Researcher: The target is a peptidase M24 domain-containing protein from Pseudomonadota.

Target sequence: MLNLHDRDALEAVGAHYNASNMMRVRNMTRDAVMEIAGLIKPGMIEEQALELAKHVLAEREMLRGWHGVFVRFASNTIKTFGAPSDVGVVLGEDDIFFIDIGPTWQGFEGDGGQTFVTGTDIGKARCAQDSQAIFHEVRRHWLTTGATGKALYLFAAQASERRGWELNMDLDGHRLSDFPHTAIYKGAMADIEFTPSSQLWVLEIHIRHPDHTYGAFFEDMLLEDEYFAESSERTRLL

Starting minibinder: MTLQQNFSRHKQRELMEAAFEYLEENGIDDEDIDFDEVFEFLNERFSDLDAEEVKDELIEFLEEQFGVR

Predicted starting complex, target first:
Amino acid sequence: MLNLHDRDALEAVGAHYNASNMMRVRNMTRDAVMEIAGLIKPGMIEEQALELAKHVLAEREMLRGWHGVFVRFASNTIKTFGAPSDVGVVLGEDDIFFIDIGPTWQGFEGDGGQTFVTGTDIGKARCAQDSQAIFHEVRRHWLTTGATGKALYLFAAQASERRGWELNMDLDGHRLSDFPHTAIYKGAMADIEFTPSSQLWVLEIHIRHPDHTYGAFFEDMLLEDEYFAESSERTRLL
Amino acid sequence: MTLQQNFSRHKQRELMEAAFEYLEENGIDDEDIDFDEVFEFLNERFSDLDAEEVKDELIEFLEEQFGVR
Repeated sequence: MLNLHDRDALEAVGAHYNASNMMRVRNMTRDAVMEIAGLIKPGMIEEQALELAKHVLAEREMLRGWHGVFVRFASNTIKTFGAPSDVGVVLGEDDIFFIDIGPTWQGFEGDGGQTFVTGTDIGKARCAQDSQAIFHEVRRHWLTTGATGKALYLFAAQASERRGWELNMDLDGHRLSDFPHTAIYKGAMADIEFTPSSQLWVLEIHIRHPDHTYGAFFEDMLLEDEYFAESSERTRLL
Repeated sequence: MTLQQNFSRHKQRELMEAAFEYLEENGIDDEDIDFDEVFEFLNERFSDLDAEEVKDELIEFLEEQFGVR
């Protein structure tokens, strides 16, 4: 059990932690996701898009990270963390993909992910939009009720079900800090029995169509409303 | 047996993070990664890994994380 008495240890940061630089790297990470997404086009093979993503990150001094660079196309969008993509999947003219990157920059971790569509398929477009909408429903629940990490993921499952999606229960939020952070809590947000603090955690939402033909992923730092006005505006422009 | 069948997602994340930390601490560029060396590091660090049974799967997992496959 991970209760309030353990909070200081479980939310500890490293010796070089700096909240302003964490926020800077979060914004850099969101910008990189949007640039990569803007360069991905129908007709690409997923492996080509991954190399493109790596090129973008390298030019931004963000290629080496604290977790892998993921671009997932079409049927690969149902895959969970660490699962290999099926090889050679081509992005269609009316299709879905997501990006998930965990860069480091000057010893600060970023973590960002988002889902995009290439066409007008209503189900795929709604799935992509709902991954972000569920993220914000959960975040609003956190803000208004002070829910524990455990309660937030129970709420996320209910919010996903209400929208007709299946939440991937193999993924949940986790710590974010300066790098390396091996002494910091390595477990799940869904296991903590206290309210996660702002700026110290990533909230992750991965939903799937119930027949598992596609899914959508959205993740960002757990933050108050003021930090999302700019990000929401950029998301609408794509 | 796949790595996913043997380990929780949080354990997989822990292994991946440790591998990235190892490469950073030793200044190893992506083109210079020796995945057998990374495997041996993980095997020494994580006593609960049962690495002999999952070696091939763990190396495949690491190769995917670094975009080699």

Modeller: All structures and effects on binding here are a prediction model's presumably reasonable guesses, not measurements.

Researcher: The first trial makes two binder mutations, p.Asp29Glu and p.Val68Ser. Is their predicted effect on affinity positive, negative, or null?

Modeller: Null, so the start remains the running best. Both sit in binder loops, where Asp29 only grazes target Arg64 and Val68 has no consistent partner, suggesting little to lose. The variant cannot be placed reliably on the target.

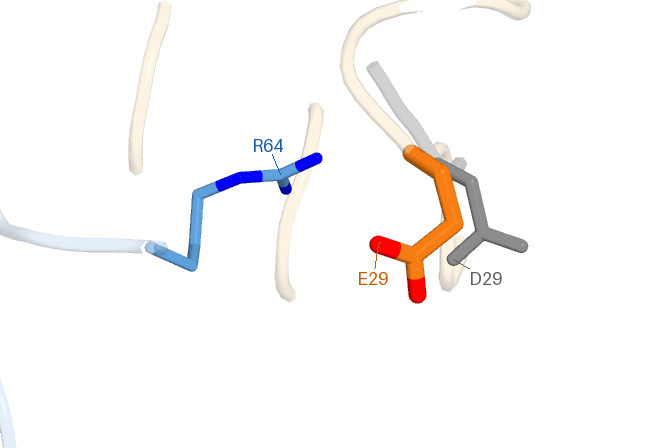
The binder's p.Asp29Glu is overlaid on the earlier pose, with the old side chain gray, the new one orange and target Arg64 blue. These views use one predicted model apiece and draw its polar contacts as dashes; some don't hold up in repeat predictions, and the text doesn't count them.

Researcher: Does p.Phe66Tyr, in helix 3, help or hurt predicted binding?

Modeller: Neither, and it is not kept. The backbone of binder Phe66 hydrogen-bonds to target Lys54. With tyrosine, which adds a hydroxyl to the ring, the binder sits differently and Tyr66 rests against target Arg64.

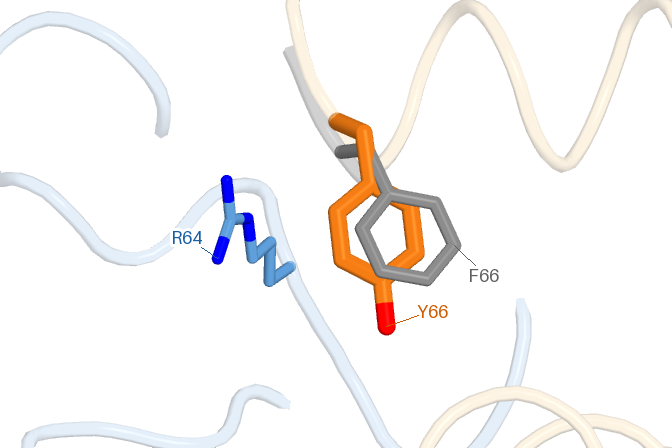
The binder's p.Phe66Tyr appears beside target Arg64, with the old binder overlaid on the new pose.

Researcher: Evaluate p.His10Ser with p.Phe20Asn, both in helix 1: better binder, worse binder, or equivalent?

Modeller: A worse binder, by prediction, so both are dropped. Binder His10 hydrogen-bonds to target Asp172 and touches Ala188, while binder Phe20 lies along the target loop from Arg64 to Gly68. Smaller polar residues plausibly cover less surface, but the variant's placement is uncertain, and this trial cannot divide the blame.

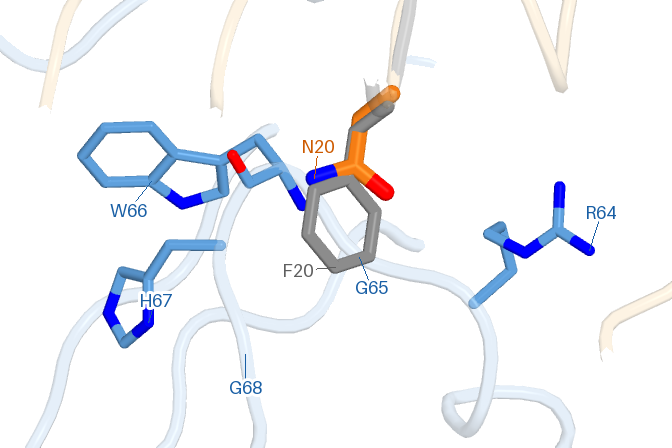
The binder's p.Phe20Asn is overlaid on the earlier pose beside target Arg64 through Gly68.

Researcher: Does p.Phe20Asn alone compromise binding relative to the running best?

Modeller: Yes, it is predicted to, even with binder His10 intact. No dependable pose emerges. I infer that, in this sequence, a small amide cannot make up for the ring's broad contact with the target loop around Trp66.

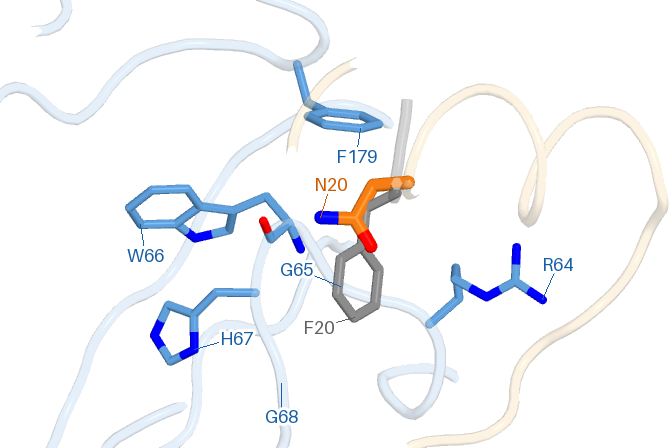
The binder's p.Phe20Asn is superimposed on the earlier pose near target Arg64 through Gly68 and Phe179.

Researcher: With the loop mutation p.Asp30Tyr, would the binder hold the target more firmly?

Modeller: No, less firmly in the prediction. Binder Asp30 forms a salt bridge with target Arg64, and neutral tyrosine cannot supply that charge pairing. This is the likely cost, though the new contacts are unresolved.

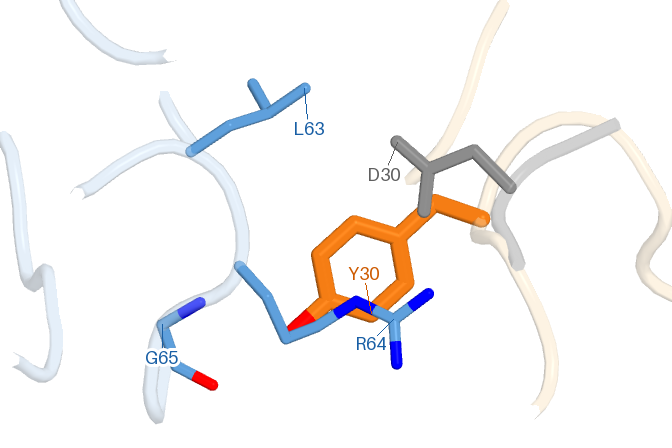
The binder's p.Asp30Tyr is overlaid on the earlier pose beside target Leu63, Arg64 and Gly65.

Researcher: Is the expected effect of p.Phe66Glu on affinity positive, negative, or null?

Modeller: Negative. The original hydrogen bond to target Lys54 uses the binder's backbone, so it does not readily explain this, and the variant has no reliable placement. Since tyrosine is tolerated, this end of helix 3 may suit an aromatic ring better than a negative charge.

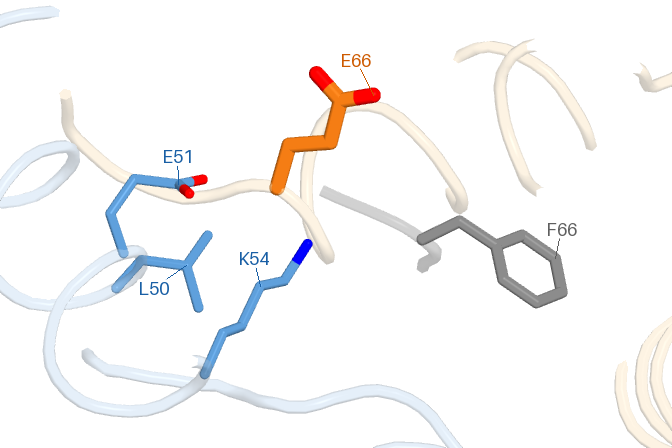
The binder's p.Phe66Glu is superimposed on the earlier pose near target Leu50, Glu51 and Lys54.

Researcher: Say whether p.Met16Leu, in helix 1, hurts or helps binding.

Modeller: Neither, as modelled, so the running best stands. Binder Met16 touches target His67 and Phe81, whereas the shorter, branched leucine reaches only His67. Binder Leu23 also loses contact with target Arg64. Staying hydrophobic may be enough here.

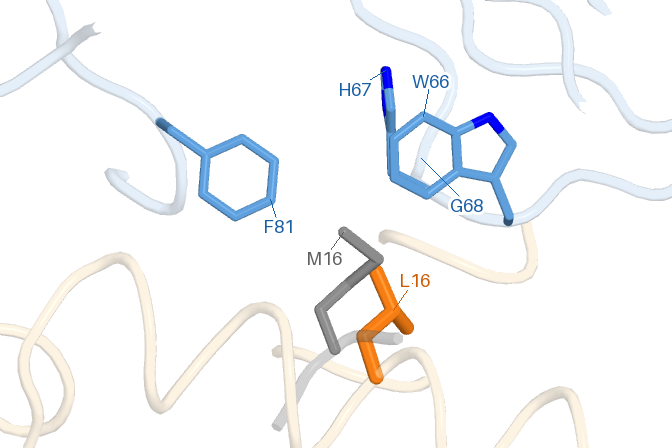
The binder's p.Met16Leu appears with target Trp66, His67, Gly68 and Phe81.

Researcher: Does p.Asp30Trp give a better, worse, or equivalent binder?

Modeller: A worse one, by prediction. Its position on the target is uncertain, but tryptophan, like tyrosine, cannot form the salt bridge to target Arg64. Both results suggest that this binder loop needs the charge, tolerates bulk poorly, or both.

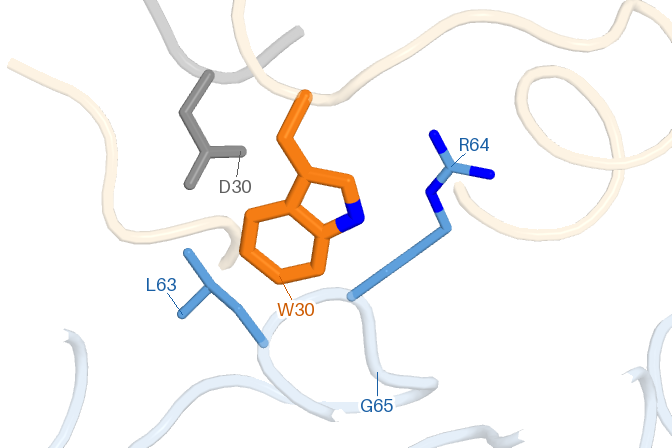
The binder's p.Asp30Trp appears with target Leu63, Arg64 and Gly65.

Researcher: Does p.Glu24Arg, in helix 1, compromise binding relative to the running best?

Modeller: Yes, it compromises predicted binding. Binder Glu24 lies against target Phe179, with target Arg64 nearby. Reversing the charge could cause repulsion between the arginines, although there is no trustworthy new pose to support that.

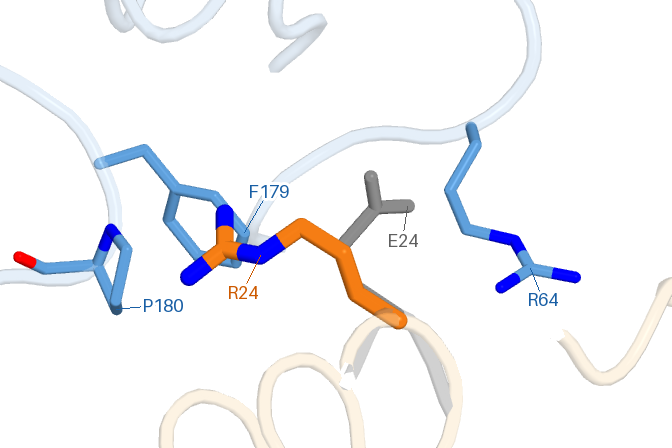
The binder's p.Glu24Arg is overlaid on the earlier pose near target Arg64, Phe179 and Pro180.

Researcher: With p.Gln4Arg and p.Phe20Ile together, would the binder hold on more firmly?

Modeller: No, it is expected to hold about as firmly as before, and neither is kept. Binder Gln4, in the opening loop, touches target Ala83, and binder Phe20 covers the target's Trp66 loop. Isoleucine might preserve some hydrophobic contact, or the arginine might offset a loss. The variant's contacts are too uncertain to say.

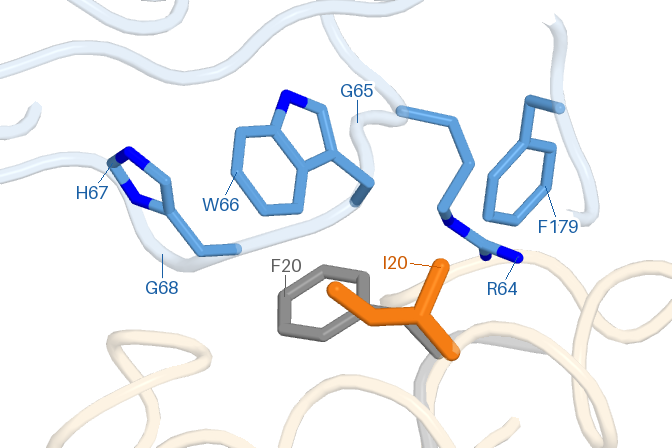
The binder's p.Phe20Ile is superimposed on the earlier pose beside target Arg64 through Gly68 and Phe179.

Researcher: Is the computed effect of p.Glu21Tyr on affinity positive, negative, or null?

Modeller: Null, so the start is still the running best. In helix 1, binder Glu21 touches target Pro180, and the tyrosine reaches Phe179 too. Binder Arg9 gains a hydrogen bond to the backbone of target Phe81, while binder Glu14 and Arg45 meet target Lys186 and Thr182, respectively. These additions do not explain the unchanged outcome.

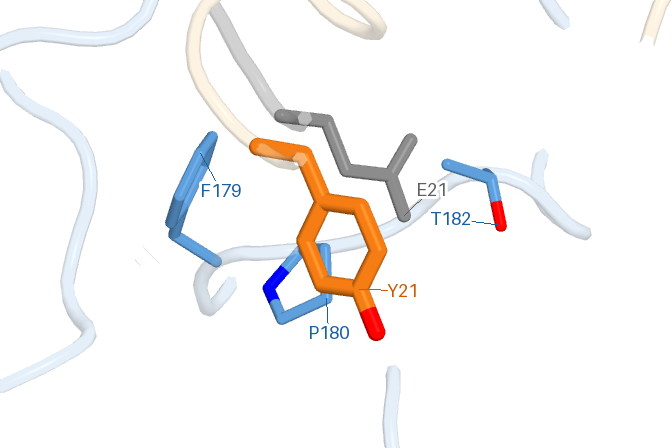
The binder's p.Glu21Tyr appears with target Phe179, Pro180 and Thr182.

Researcher: Does p.Arg9Ser, in helix 1, hurt or help binding?

Modeller: It helps predicted binding and becomes the running best. Binder Arg9 rests against target Asp170, whereas serine hydrogen-bonds to target Thr80. Elsewhere, binder Glu14 gains contact with target Lys186, and binder Phe66 loses its backbone bond to target Lys54. A short hydroxyl-bearing side chain may fit between these target loops more easily than a long arginine.

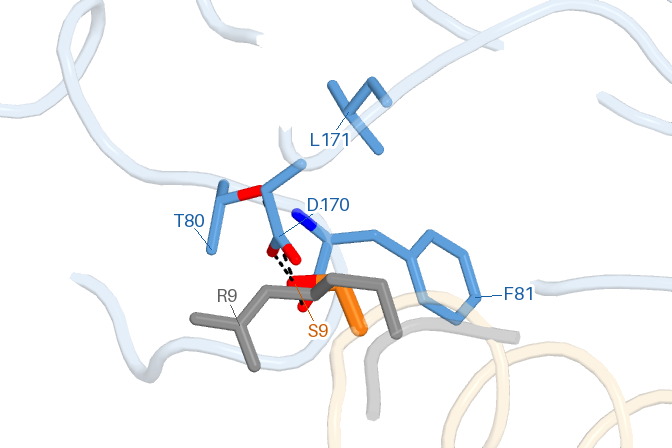
The binder's p.Arg9Ser appears with target Thr80, Phe81, Asp170 and Leu171.

Researcher: Evaluate adding p.Glu64Arg, in the binder's helix 3: better, worse, or equivalent?

Modeller: A better binder, as modelled, and it is carried forward. Binder Glu64 touches target Pro84. The arginine keeps that contact and hydrogen-bonds to the backbone of target Gly82, plausibly because it offers donors that glutamate lacks. Binder Gln4 also bonds to that backbone, and binder Ser9 and His10 settle against target Asp170 and Asp172, respectively.

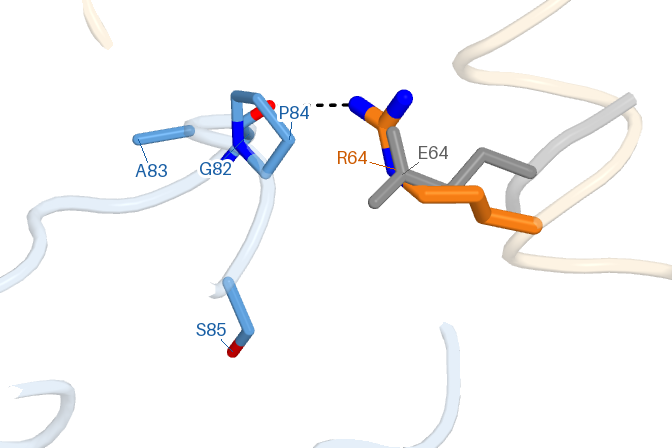
The binder's p.Glu64Arg appears with target Gly82, Ala83, Pro84 and Ser85.

Researcher: Does p.Gln12Leu with p.Phe20Asn compromise binding relative to this running best?

Modeller: No, it is a predicted improvement, and both are kept. In helix 1, binder Leu12 touches target Phe81 as glutamine does, but offers the ring a nonpolar partner. Binder Asn20 gives up phenylalanine's spread over target Arg64 to His67, retains target Phe179 and hydrogen-bonds to the backbone of target Trp66.

Binder Ser9 bonds to target Thr80 again and meets Phe81, while binder Gln4 trades its bond with target Gly82 for contact with Thr80. Binder Glu21 leaves target Pro180, and binder Ile28 loses its backbone bond to target Arg64. Since p.Phe20Asn alone sets the starting design back, its effect seems to depend on the surrounding sequence. Neither mutation can take sole credit.

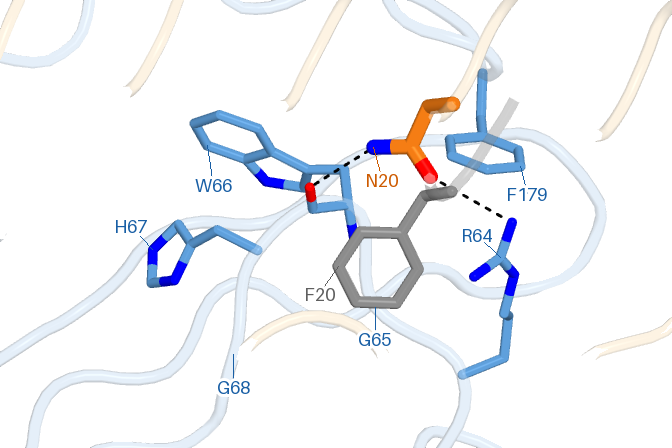
The binder's p.Phe20Asn appears with target Arg64 through Gly68 and Phe179.

Researcher: With p.Met16Leu in this background, would the binder hold the target more firmly?

Modeller: Yes, more firmly by prediction, making it the running best. Binder Met16 here touches target Trp66, His67 and Phe81, while leucine retains only His67. A salt bridge between binder Glu21 and target Lys186 also goes, so the contacts do not explain the gain. The same mutation is neutral in the starting design, so leucine may suit its altered neighbours better.

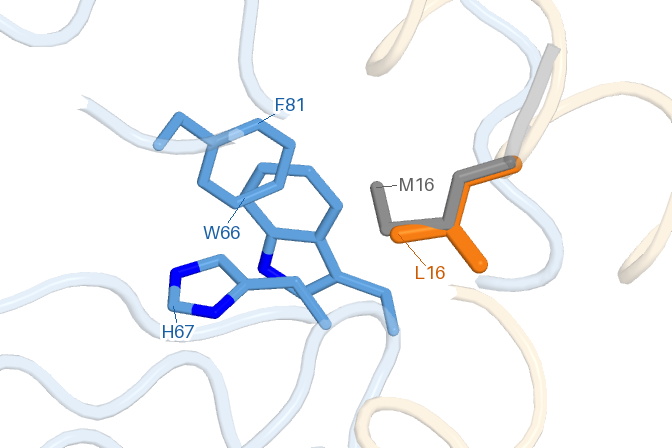
The binder's p.Met16Leu appears with target Trp66, His67 and Phe81.

Researcher: Which design is best overall?

Modeller: The one carrying p.Arg9Ser, p.Gln12Leu, p.Met16Leu, p.Phe20Asn and p.Glu64Arg. It is predicted to be far better than the start, and its interface is modelled with confidence.

Final sequence: MTLQQNFSSHKLRELLEAANEYLEENGIDDEDIDFDEVFEFLNERFSDLDAEEVKDELIEFLERQFGVR

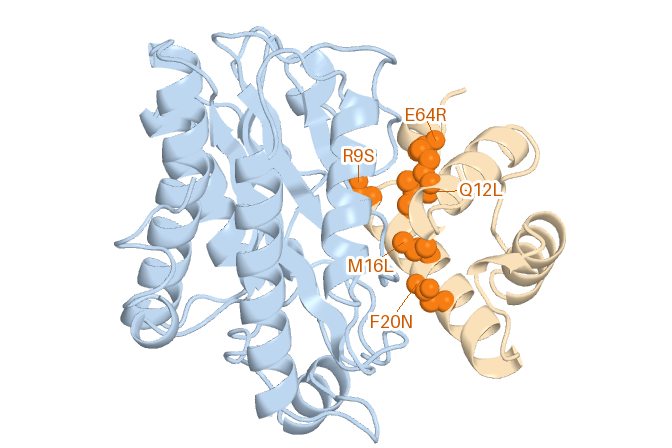
The final complex shows the target in pale blue and the binder in pale orange, with side chains that differ from the start as orange spheres.

Researcher: What does this target want from a binder?

Modeller: The predictions favor a helix laid across the target's loops. On the binder's helix 1, they favor a small polar residue at 9, bonding to target Thr80 and Asp170, and leucines at 12 and 16 against target Phe81 and His67. Binder Asn20 bonds to target Arg64 and the Trp66 backbone, but is supported only alongside Leu12, Ser9 and the binder's Arg64. Binder His10 keeps its bond to target Asp172, and binder Glu17 pairs with target His181 and Lys186, though neither is tested alone.

They also favor acids at binder positions 24 and 30, both ending in salt bridges with target Arg64. On helix 3, they favor arginine at 64 beside target Pro84, although its bond to target Gly82 is absent from the final model.

The changes to avoid in the binder are arginine at 24, bulky aromatics at 30, glutamate at 66 and asparagine at 20 on its own.